# Reading a Minibinder Interface on a Selenomonas Helix-Turn-Helix Protein

The surface covered here is a patch of oily side chains ringed by charged and polar ones, with loops at its edge that offer exposed backbone. It belongs to a helix-turn-helix domain-containing protein from Selenomonas, and the sequence shown may be one domain of it. The binder is a minibinder of 83 residues.

Target sequence: MNEKKTLLHDVQQYVKKHFVPRTDETSTTVARQTFAFLGATDVRSFQKGALSAAVKDALLQDIQAMLTPGFRELLFDLIRKKGLKNADLYRRATLTKAHFSKIKNDERYHPSKDTVLALALALKLTLDETQEFLKRAGYTLTDSSKTDLIVRFFIERQMYDVDEVNSVLDELGLPPITNKKETKERKDGW

Starting binder: PSVEDIGNALYYKLASLKRAGLNVTRAISFQLGEAVIEKFHLSRREAEVIRRVVEFYLETLGRVTARERRRTVRRIVREILGQ

Predicted structure:
């Protein structure tokens, strides 16, 4: 079996092991994962239509983070720390120069989750760094997204080639996270 | 941040919670909308925009593209604030 087939098999096993489908049973499991730092009472209250003070504050903090330029600050700090030229970054992320320029220069532009994932790979972030990077952009990794699990698989194994991620996504019938053309908007995009 | 930006962020967050499998009820959606109105000290008319965005979420349940969401939120702002 060649290396490409072995990689695809390993990704499929990983997704099978970790994927939590969106069902009533899946909803309860994903709710606990989403509110892992909150008590079971807060999760139960939410499911009964009540927004506890703790959950409300956490959600408002997430919304505030999406509205501030903290993501852009973190992005350019990481580019600087890693000694990357802008061209190296957007080529690794498979973004166009125009798209990256928009991220850099348009304070009102909020990149999609897929674009943020591609940047995390291009920056060669650890899993912990990726989770913080996504959080600063108002996103999270979820076990109910096969794309998120595939990206997580690559990051955990220090595999950062966005073209290879897109190849695996294609083999599994999933849209790419980026390409040289403007990426088609996902329903969960910002 | 503009009320348009706040409205887009609110819609996105509601959709994200539903995508994560949580039961994002009508009550939850309006409670978060009211919390946003309070946090950002929104005017009476801006609050109307936010409440309209909550209604838009409840009609669509996150099933629109980001482009469609932004267009609709902008239209709500124009209708209420006359911008």
């Amino acid at each position: 079996m060649n290396e490409k087939k072995t990689l695809l098999h390993d990704v499929q096993q990983y997704v099978k092991k970790h994927f939590v489908p969106r069902t009533d049973e899946t909803s309860t499991t994903v709710a606990r994962q989403t509110f892992a730092f909150l008590g079971a009472t807060d999760v139960r209250s939410f499911q009964k239509g009540a927004l506890s003070a703790a959950v409300k504050d956490a959600l408002l903090q997430d919304i505030q983070a999406m509205l501030t330029p903290g993501f852009r600050e973190l992005l350019f700090d990481l580019i600087r720390k890693k000694g990357l030229k802008n061209a190296d970054l957007y080529r690794r992320a498979t973004l166009t120069k125009a798209h990256f320029s928009k991220i850099k220069n348009d304070e009102r532009y909020h990149p999609s989750k897929d674009t943020v994932l591609a940047l995390a790979l291009a920056l060669k972030l650890t899993l912990d760094e990726t989770q913080e990077f996504l959080k600063r952009a108002g996103y999270t990794l979820t076990d109910s997204s096969k794309t998120d699990l595939i990206v997580r698989f690559f990051i955990e194994r220090q595999m950062y080639d966005v073209d290879e991620v897109n190849s695996v996504l294609d083999e599994l019938g999933l849209p790419p996270i980026t390409n040289k053309k403007e990426t088609k908007e996902r329903k969960d995009g910002w | 941040p503009s009320v348009e930006d706040i409205g887009n962020a609110l819609y996105y967050k509601l959709a994200s919670l539903k995508r994560a499998g949580l039961n994002v009820t009508r009550a939850i959606s309006f409670q978060l909308g009211e919390a946003v109105i309070e946090k950002f000290h929104l005017s009476r008319r801006e609050a109307e925009v936010i409440r309209r965005v909550v209604e838009f979420y409840l009609e669509t349940l996150g099933r629109v593209t980001a482009r469609e969401r932004r267009r609709t939120v902008r239209r709500i702002v124009r209708e209420i604030l006359g911008q």

Every structure and every outcome below comes from computation; nothing here has been measured in a laboratory.

In the starting design, helix 1 and helix 2 of the binder cover most of the patch. Helix 1 reaches the target's L59, M66, Y139 and W190, while helix 2 covers F46, L59, L60 and L67. Helix 4 adds hydrogen bonds near the target's G189 and W190. Each mutant below is compared with the reference, the best design so far.

## The end of helix 1 and the edge of helix 2

The first mutant carries R19M/A20D/K39E. In the starting design, the backbone of binder R19 hydrogen-bonds to the target's R22 and its side chain packs against D188. Binder A20 makes only slight contact with R22, V30, A31 and T34, and K39, on helix 2, lies against L60 and Q64. The triple mutant is superior by the score and becomes the new reference. M19 now packs against the target's K187, E39 hydrogen-bonds to Q64 while still touching L60, and D20 forms a salt bridge with K113, though it also sits near the like-charged D148. The new charge pairing probably helps, but the three mutations came together, so none can be credited alone.

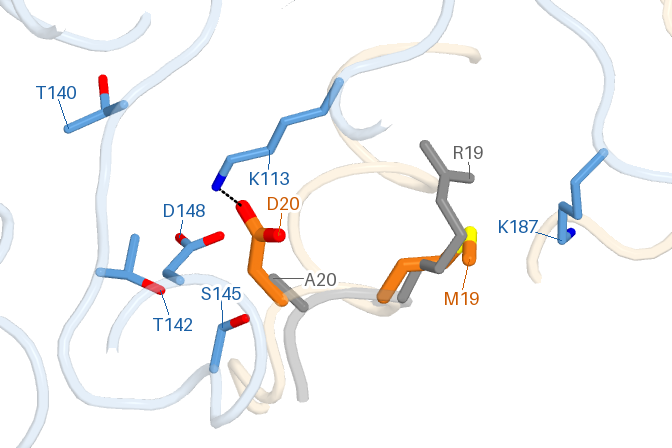
A20D and R19M, with the old side chains in gray, the new ones in orange and the target's K113, S145, D148 and K187 among the residues in blue. Each close-up shows one of several predicted models, with close polar atoms joined by dashes; the text goes by what most predictions agree on, which may be fewer bonds.

Next comes G21A, in the loop that follows helix 1. The backbone of G21 hydrogen-bonds to the target's Q47. This mutant is far inferior by the score, and the reference stands. The model no longer places the binder with confidence, so there are no new contacts to interpret. Glycine can adopt backbone shapes that alanine cannot easily reach, and this turn may depend on one.

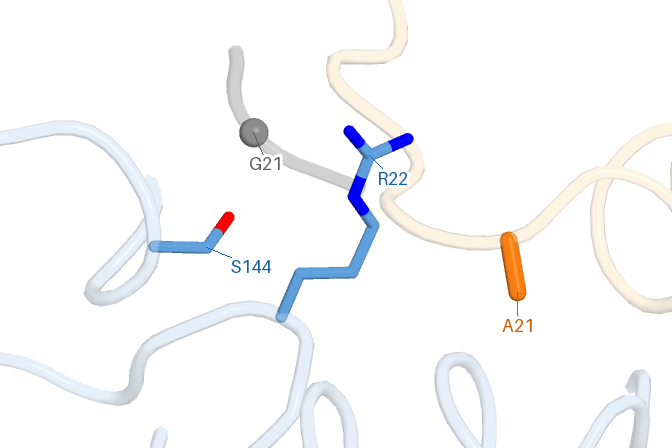
G21A in the loop after helix 1, drawn with the target's R22 and S144.

The following mutant combines L17I/D20F/E68D. Binder L17 packs against the target's L59, D20 holds its salt bridge with K113 and backbone hydrogen bonds to S144 and S145, and E68, on helix 4, has no lasting contact with the target. The combination is predicted to diminish binding greatly, so the reference is kept. The binder shifts on the surface: I17 touches both F46 and L59, but F20 only grazes T26 and V30, and D68 gains nothing. An aromatic ring cannot replace the charge pairing with K113, which may be part of the problem, though the trial does not separate the three changes.

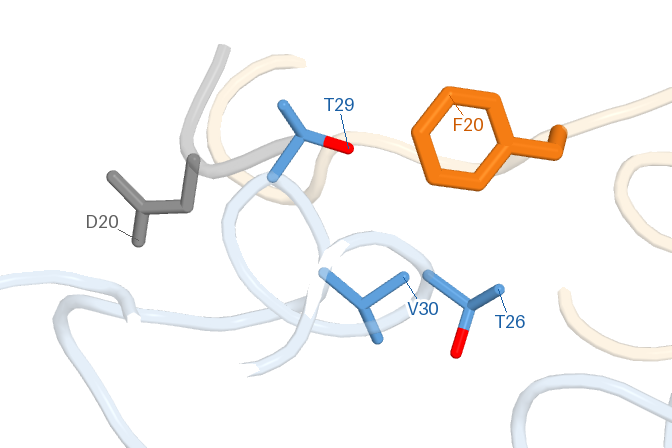
D20F near the end of helix 1, with the target's T26, T29 and V30.

## A distant loop and the middle of helix 2

G62A alters a loop of the binder that makes no steady contact with the target. Despite that distance, the mutant is far inferior by the score and is set aside. The predicted placement loses its confidence, and contacts cannot explain the fall, since G62 had none to lose. As with G21, the likeliest reading is that the loop's fold needs glycine's flexibility.

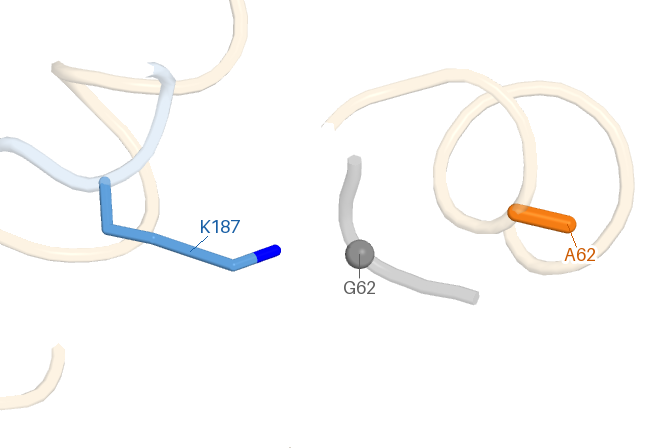
G62A in a binder loop, drawn with the target's K187.

L32V changes a residue in helix 2 that packs against the target's L59 and I63. The mutant is predicted to bind far more weakly, and the reference does not change. V32 has only faint contact with L51, L59 and I63. Elsewhere, binder Y12 loses its hydrogen bond to Y139, while Q31 gains side-chain hydrogen bonds to the backbone of G49 and L51. Valine is shorter than leucine, so it probably fills this oily spot less well.

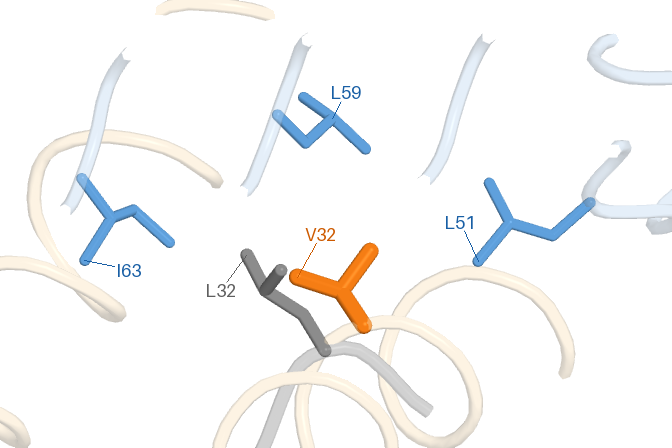
L32V on helix 2, facing the target's L51, L59 and I63.

## The charged and aromatic face of helix 1

D20K tests position 20 on its own. The aspartate pairs with the target's K113, and its backbone hydrogen-bonds to S144 and S145. Reversing the charge gives a mutant that is inferior by the score, though not drastically so, and the reference remains D20. The binder shifts, K20 merely brushes V30 and T34, and Y12 loses its contacts with Y139. A lysine would be expected to repel K113 rather than pair with it.

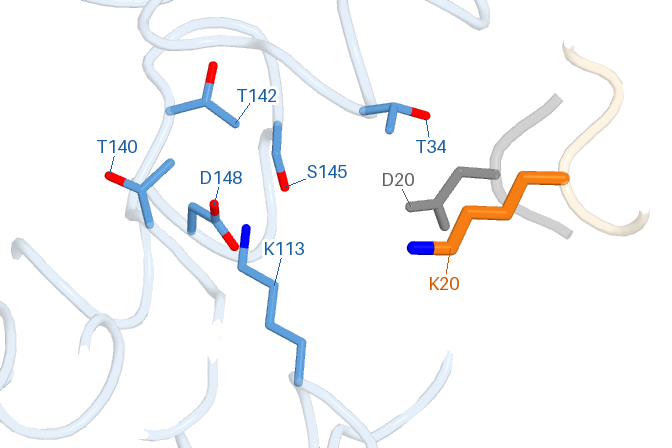
D20K at the end of helix 1, with the target's K113, T142, S145 and D148 among the residues drawn.

Y12K/K13I/D20W changes three helix 1 positions at once. Y12 packs against the target's M66, Y139 and W190 and hydrogen-bonds to Y139. K13 forms a salt bridge with D62, packs against I63 and reaches the backbone of G138 with its side chain. D20 pairs with K113. The triple mutant is far inferior by the score, and none of it is carried forward. With no reliable placement, the new contacts are unknown. Removing both charge pairings is a plausible cause, but the individual shares cannot be told apart.

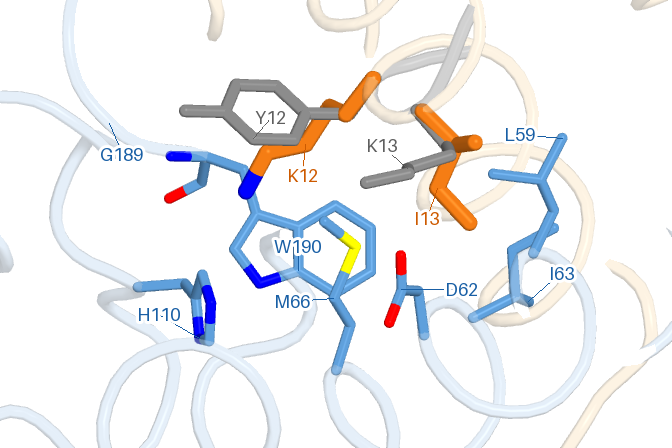
Y12K and K13I on helix 1, with the target's D62, I63, M66 and W190 among the residues drawn.

S16V concerns a small polar residue one helical turn from Y12, where the serine only skims the target's Y139. The mutant is superior by the score and becomes the reference, now carrying V16 along with M19, D20 and E39. V16 packs against Y139. Around it, the side chain of Y12 hydrogen-bonds to the backbone of K113 instead of to Y139, the backbone of M19 bonds to R22, and L22 gains contact with T26. An oily side chain likely suits the face of Y139's ring better than a hydroxyl does.

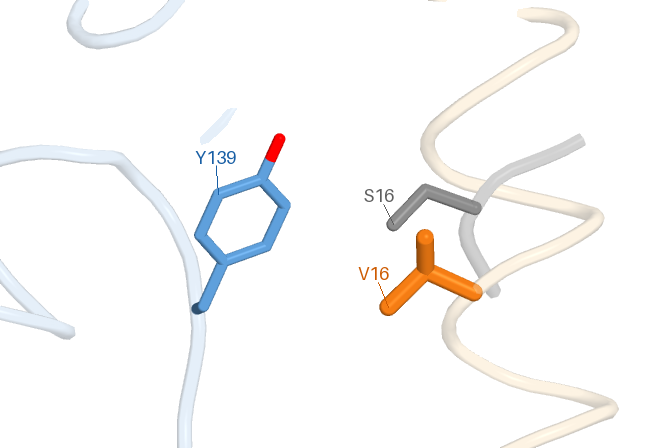
S16V on helix 1, beside the target's Y139.

## The oily stretch of helix 2 and the first residue

I6D/I28V/L32F spans two helices. In the current reference, I6 lightly touches the target's L67, I28 packs against F46, G49, A50 and L51, and L32 covers L59 and I63. The mutant is predicted to diminish binding severely, so the reference is unchanged. The model offers no trustworthy placement. A charged aspartate near oily L67 is a poor match on chemical grounds, but any of the three mutations could be responsible.

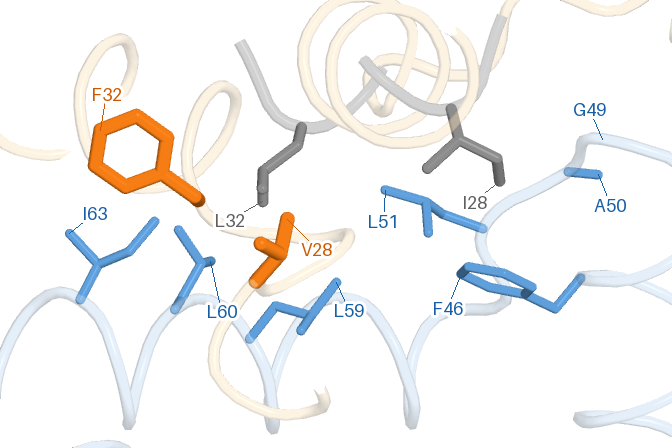
I28V and L32F on helix 2, with the target's F46, L51, L59 and I63 among the residues drawn.

P1I replaces the binder's first residue, a proline that packs against the target's L67. By the score this mutant is far inferior, and P1 is retained. Yet I1 still packs against L67. The losses lie elsewhere: Y12 gives up its hydrogen bond to the backbone of K113, and L22 loses T26 and T34. The contacts do not show why a change at this end should have such an effect.

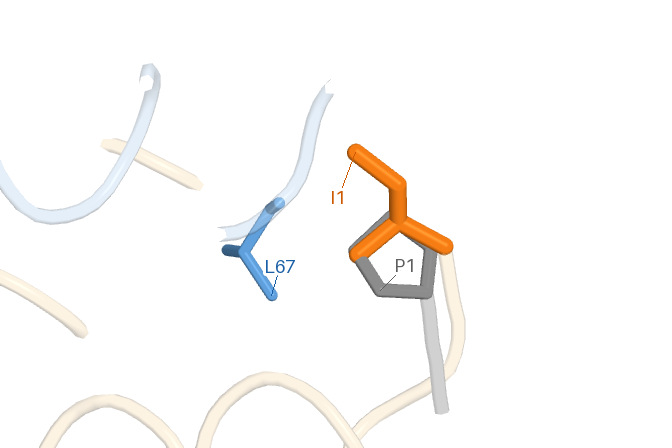
P1I at the start of the binder, next to the target's L67.

## Polar anchors beside oily contacts

D20N/F40R/R70N touches three helices. D20 pairs with the target's K113 and also contacts T142, F40 packs against L67, and the side chain of R70, on helix 4, hydrogen-bonds to the backbone of G189. The outcome is far inferior by the score, leaving the reference in place. The new placement is too uncertain to read. Asparagine has no charge to pair with K113, which may contribute, alongside the changes at the other two positions.

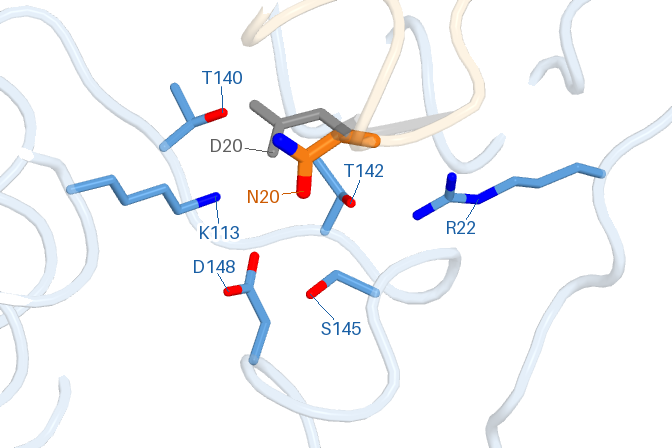
D20N at the end of helix 1, with the target's K113, T142, S145 and D148 among the residues drawn.

V16S/L22F/E39K returns two positions to their starting residues and enlarges a third. V16 packs against the target's Y139, L22 sits among T26, V30, T34, F35 and F46, and E39 touches L60 and hydrogen-bonds to Q64. This mutant is predicted to bind much more weakly, and the reference keeps all three of its residues. S16 has no steady contact, F22 reaches A31, F35 and F46 but not T26, V30 or T34, and K39 keeps only L60. The lost oily contact at position 16 fits the gain seen with S16V, although the other two mutations may matter as much.

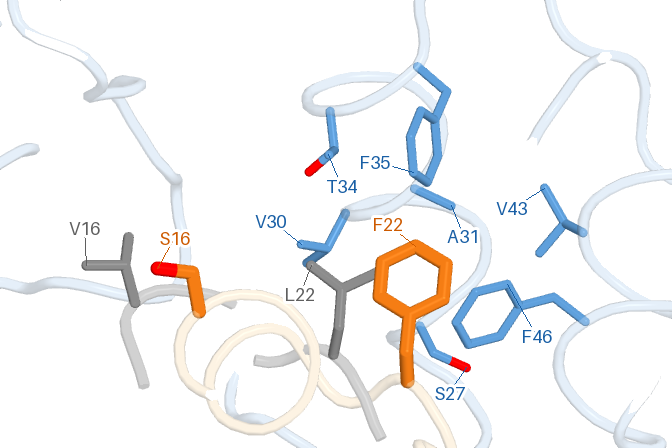
L22F and V16S, with the target's V30, A31, T34, F35 and F46 among the residues drawn.

Q31L/A35V/R70K changes helix 2 twice and helix 4 once. The side chain of Q31 hydrogen-bonds to the backbone of the target's G49 and L51, A35 packs against K56 and L60, and R70 bonds to the backbone of G189. The mutant falls far below the reference by the score and is dropped. No dependable placement emerges. Leucine cannot make the side-chain hydrogen bonds that Q31 makes, a likely cost, but not one that this trio isolates.

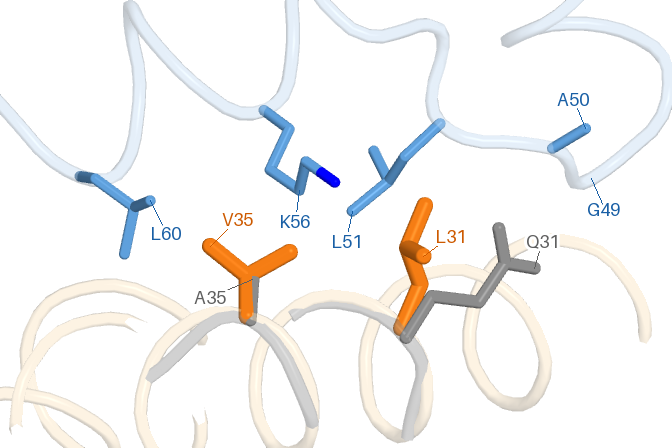
Q31L and A35V on helix 2, with the target's G49, A50, L51, K56 and L60.

## Position 32 again, and the ends of helices 1 and 4

L32K puts a charge where leucine packs against the target's L59 and I63. Predicted binding drops sharply, and the reference keeps L32. Confidence in the placement is lost as well. A lysine's charge is poorly suited to an oily contact, which offers a simple explanation.

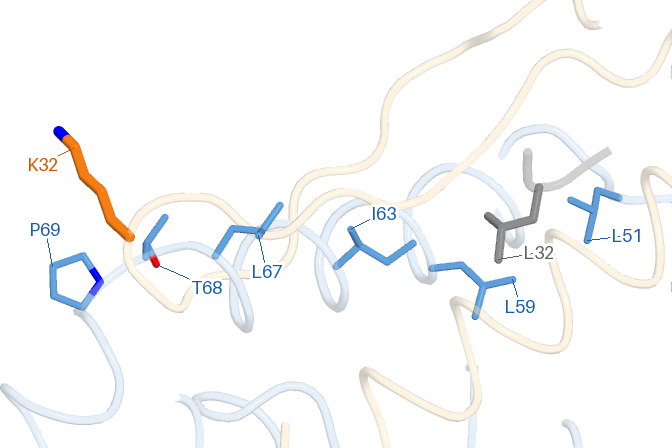
L32K on helix 2, with the target's L51, L59, I63 and L67 among the residues drawn.

Y12T/L22I/L32M trims or reshapes three oily contacts. Y12 packs against the target's S112, Y139 and W190 and bonds to the backbone of K113; L22 and L32 hold the contacts already described. The mutant is far inferior by the score, and the reference carries on. The binder shifts: T12 touches M66 and W190, I22 has no steady contact, and M32 keeps L59 but not I63. Threonine lacks the aromatic ring that tyrosine sets against Y139 and W190, which may explain part of the loss.

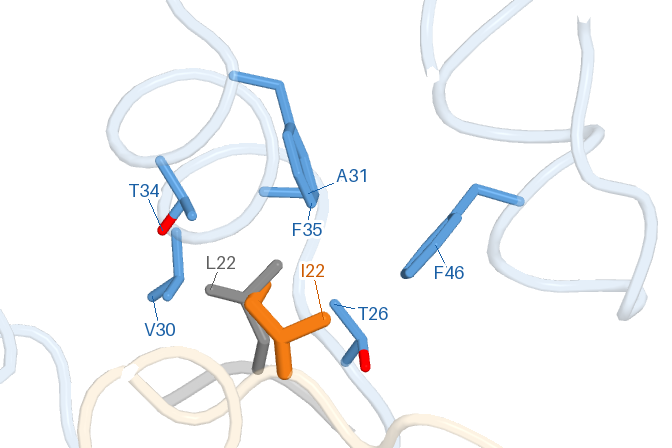
L22I in the loop after helix 1, with the target's T26, V30, T34, F35 and F46 among the residues drawn.

R69W, on helix 4, removes an arginine whose side chain hydrogen-bonds to the backbone of the target's G189. The mutant is inferior by the score, by a moderate margin, and R69 stays. W69 does pack against W190, but the bond to G189 is gone, and L22 and N23 lose contacts with T26 and D24. The new aromatic contact apparently does not make up for the lost polar one.

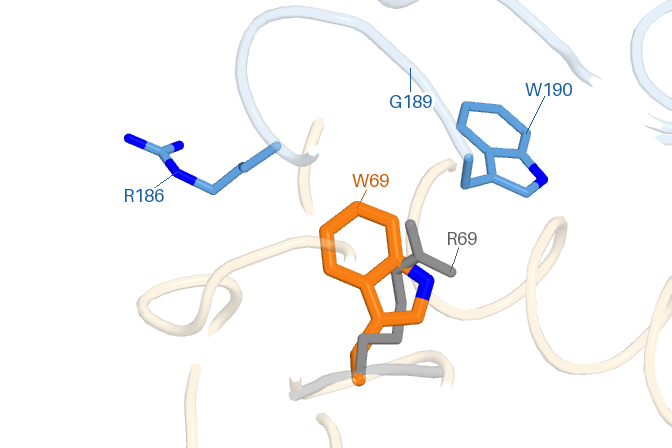
R69W on helix 4, with the target's R186, G189 and W190.

L22F/Q31E/E39Y revisits three positions. L22 fills its oily pocket, Q31 bonds to the backbone of the target's G49 and L51, and E39 bonds to Q64. Once more the mutant is far inferior by the score, and the reference is untouched. F22 packs against A31, T34, F35 and F46; E31 forms a salt bridge with K56 and touches L51; Y39 packs against L60 and Q64. These are reasonable contacts, so they do not readily explain the size of the drop. The lost hydrogen bonds of Q31 and E39 are possible factors.

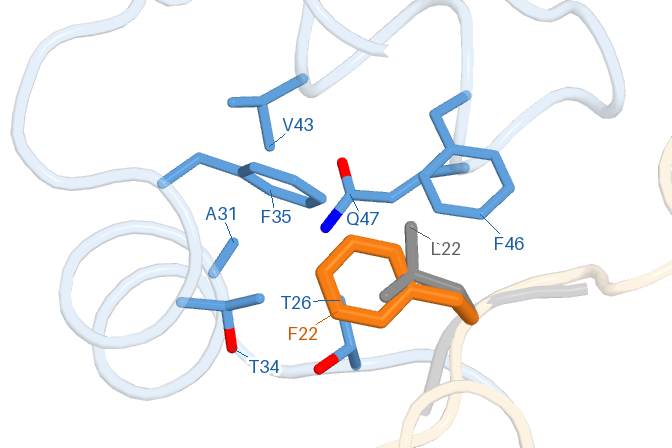
L22F in the loop after helix 1, with the target's A31, T34, F35 and F46 among the residues drawn.

The best design overall is therefore the S16V mutant, which carries S16V/R19M/A20D/K39E relative to the start. It is far superior to the starting design by the score.

Final binder: PSVEDIGNALYYKLAVLKMDGLNVTRAISFQLGEAVIEEFHLSRREAEVIRRVVEFYLETLGRVTARERRRTVRRIVREILGQ

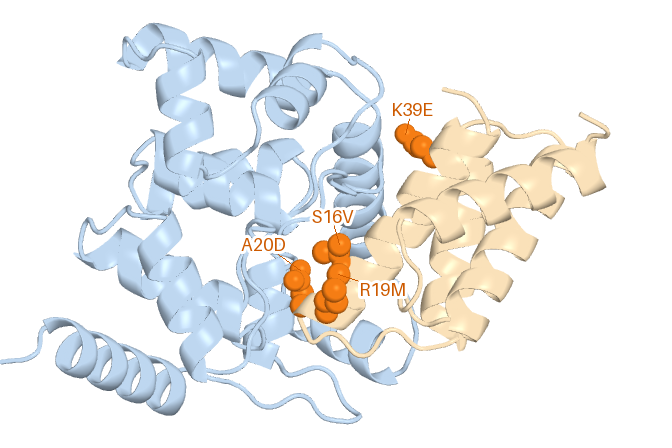
The whole final complex, with the target in pale blue, the binder in pale orange and the side chains that differ from the start as orange spheres.

## What this target wants from a binder

The predictions favor an oily core with polar contacts placed around it. Position 32 is the clearest case: leucine covers the target's L59 and I63, and both single replacements, shorter valine and charged lysine, are predicted to be costly. Position 16 favors an oily valine against Y139 over serine. Leucine at 22 and tyrosine at 12 look well suited to their surroundings, but their replacements were tried only in combinations, so that preference is less certain.

Around the core, charge should complement the target. At position 20, aspartate facing K113 is favored over lysine, while its advantage over alanine was never isolated. K13 facing D62 follows the same logic, with weaker evidence. Side chains that bond to exposed backbone also seem worth keeping: R69 is favored over tryptophan, and Q31 and R70 are plausible anchors seen to change only alongside other positions. E39, bonded to Q64, belongs in the same tentative group.

Finally, the predictions advise against altering G21, G62 or P1, at least to the residues tried. Alanine at either glycine, or isoleucine at the first position, is predicted to be very damaging, even though G62 never touches the target and I1 keeps its contact. A binder for this surface needs its loops and chain start preserved as well as its contacts.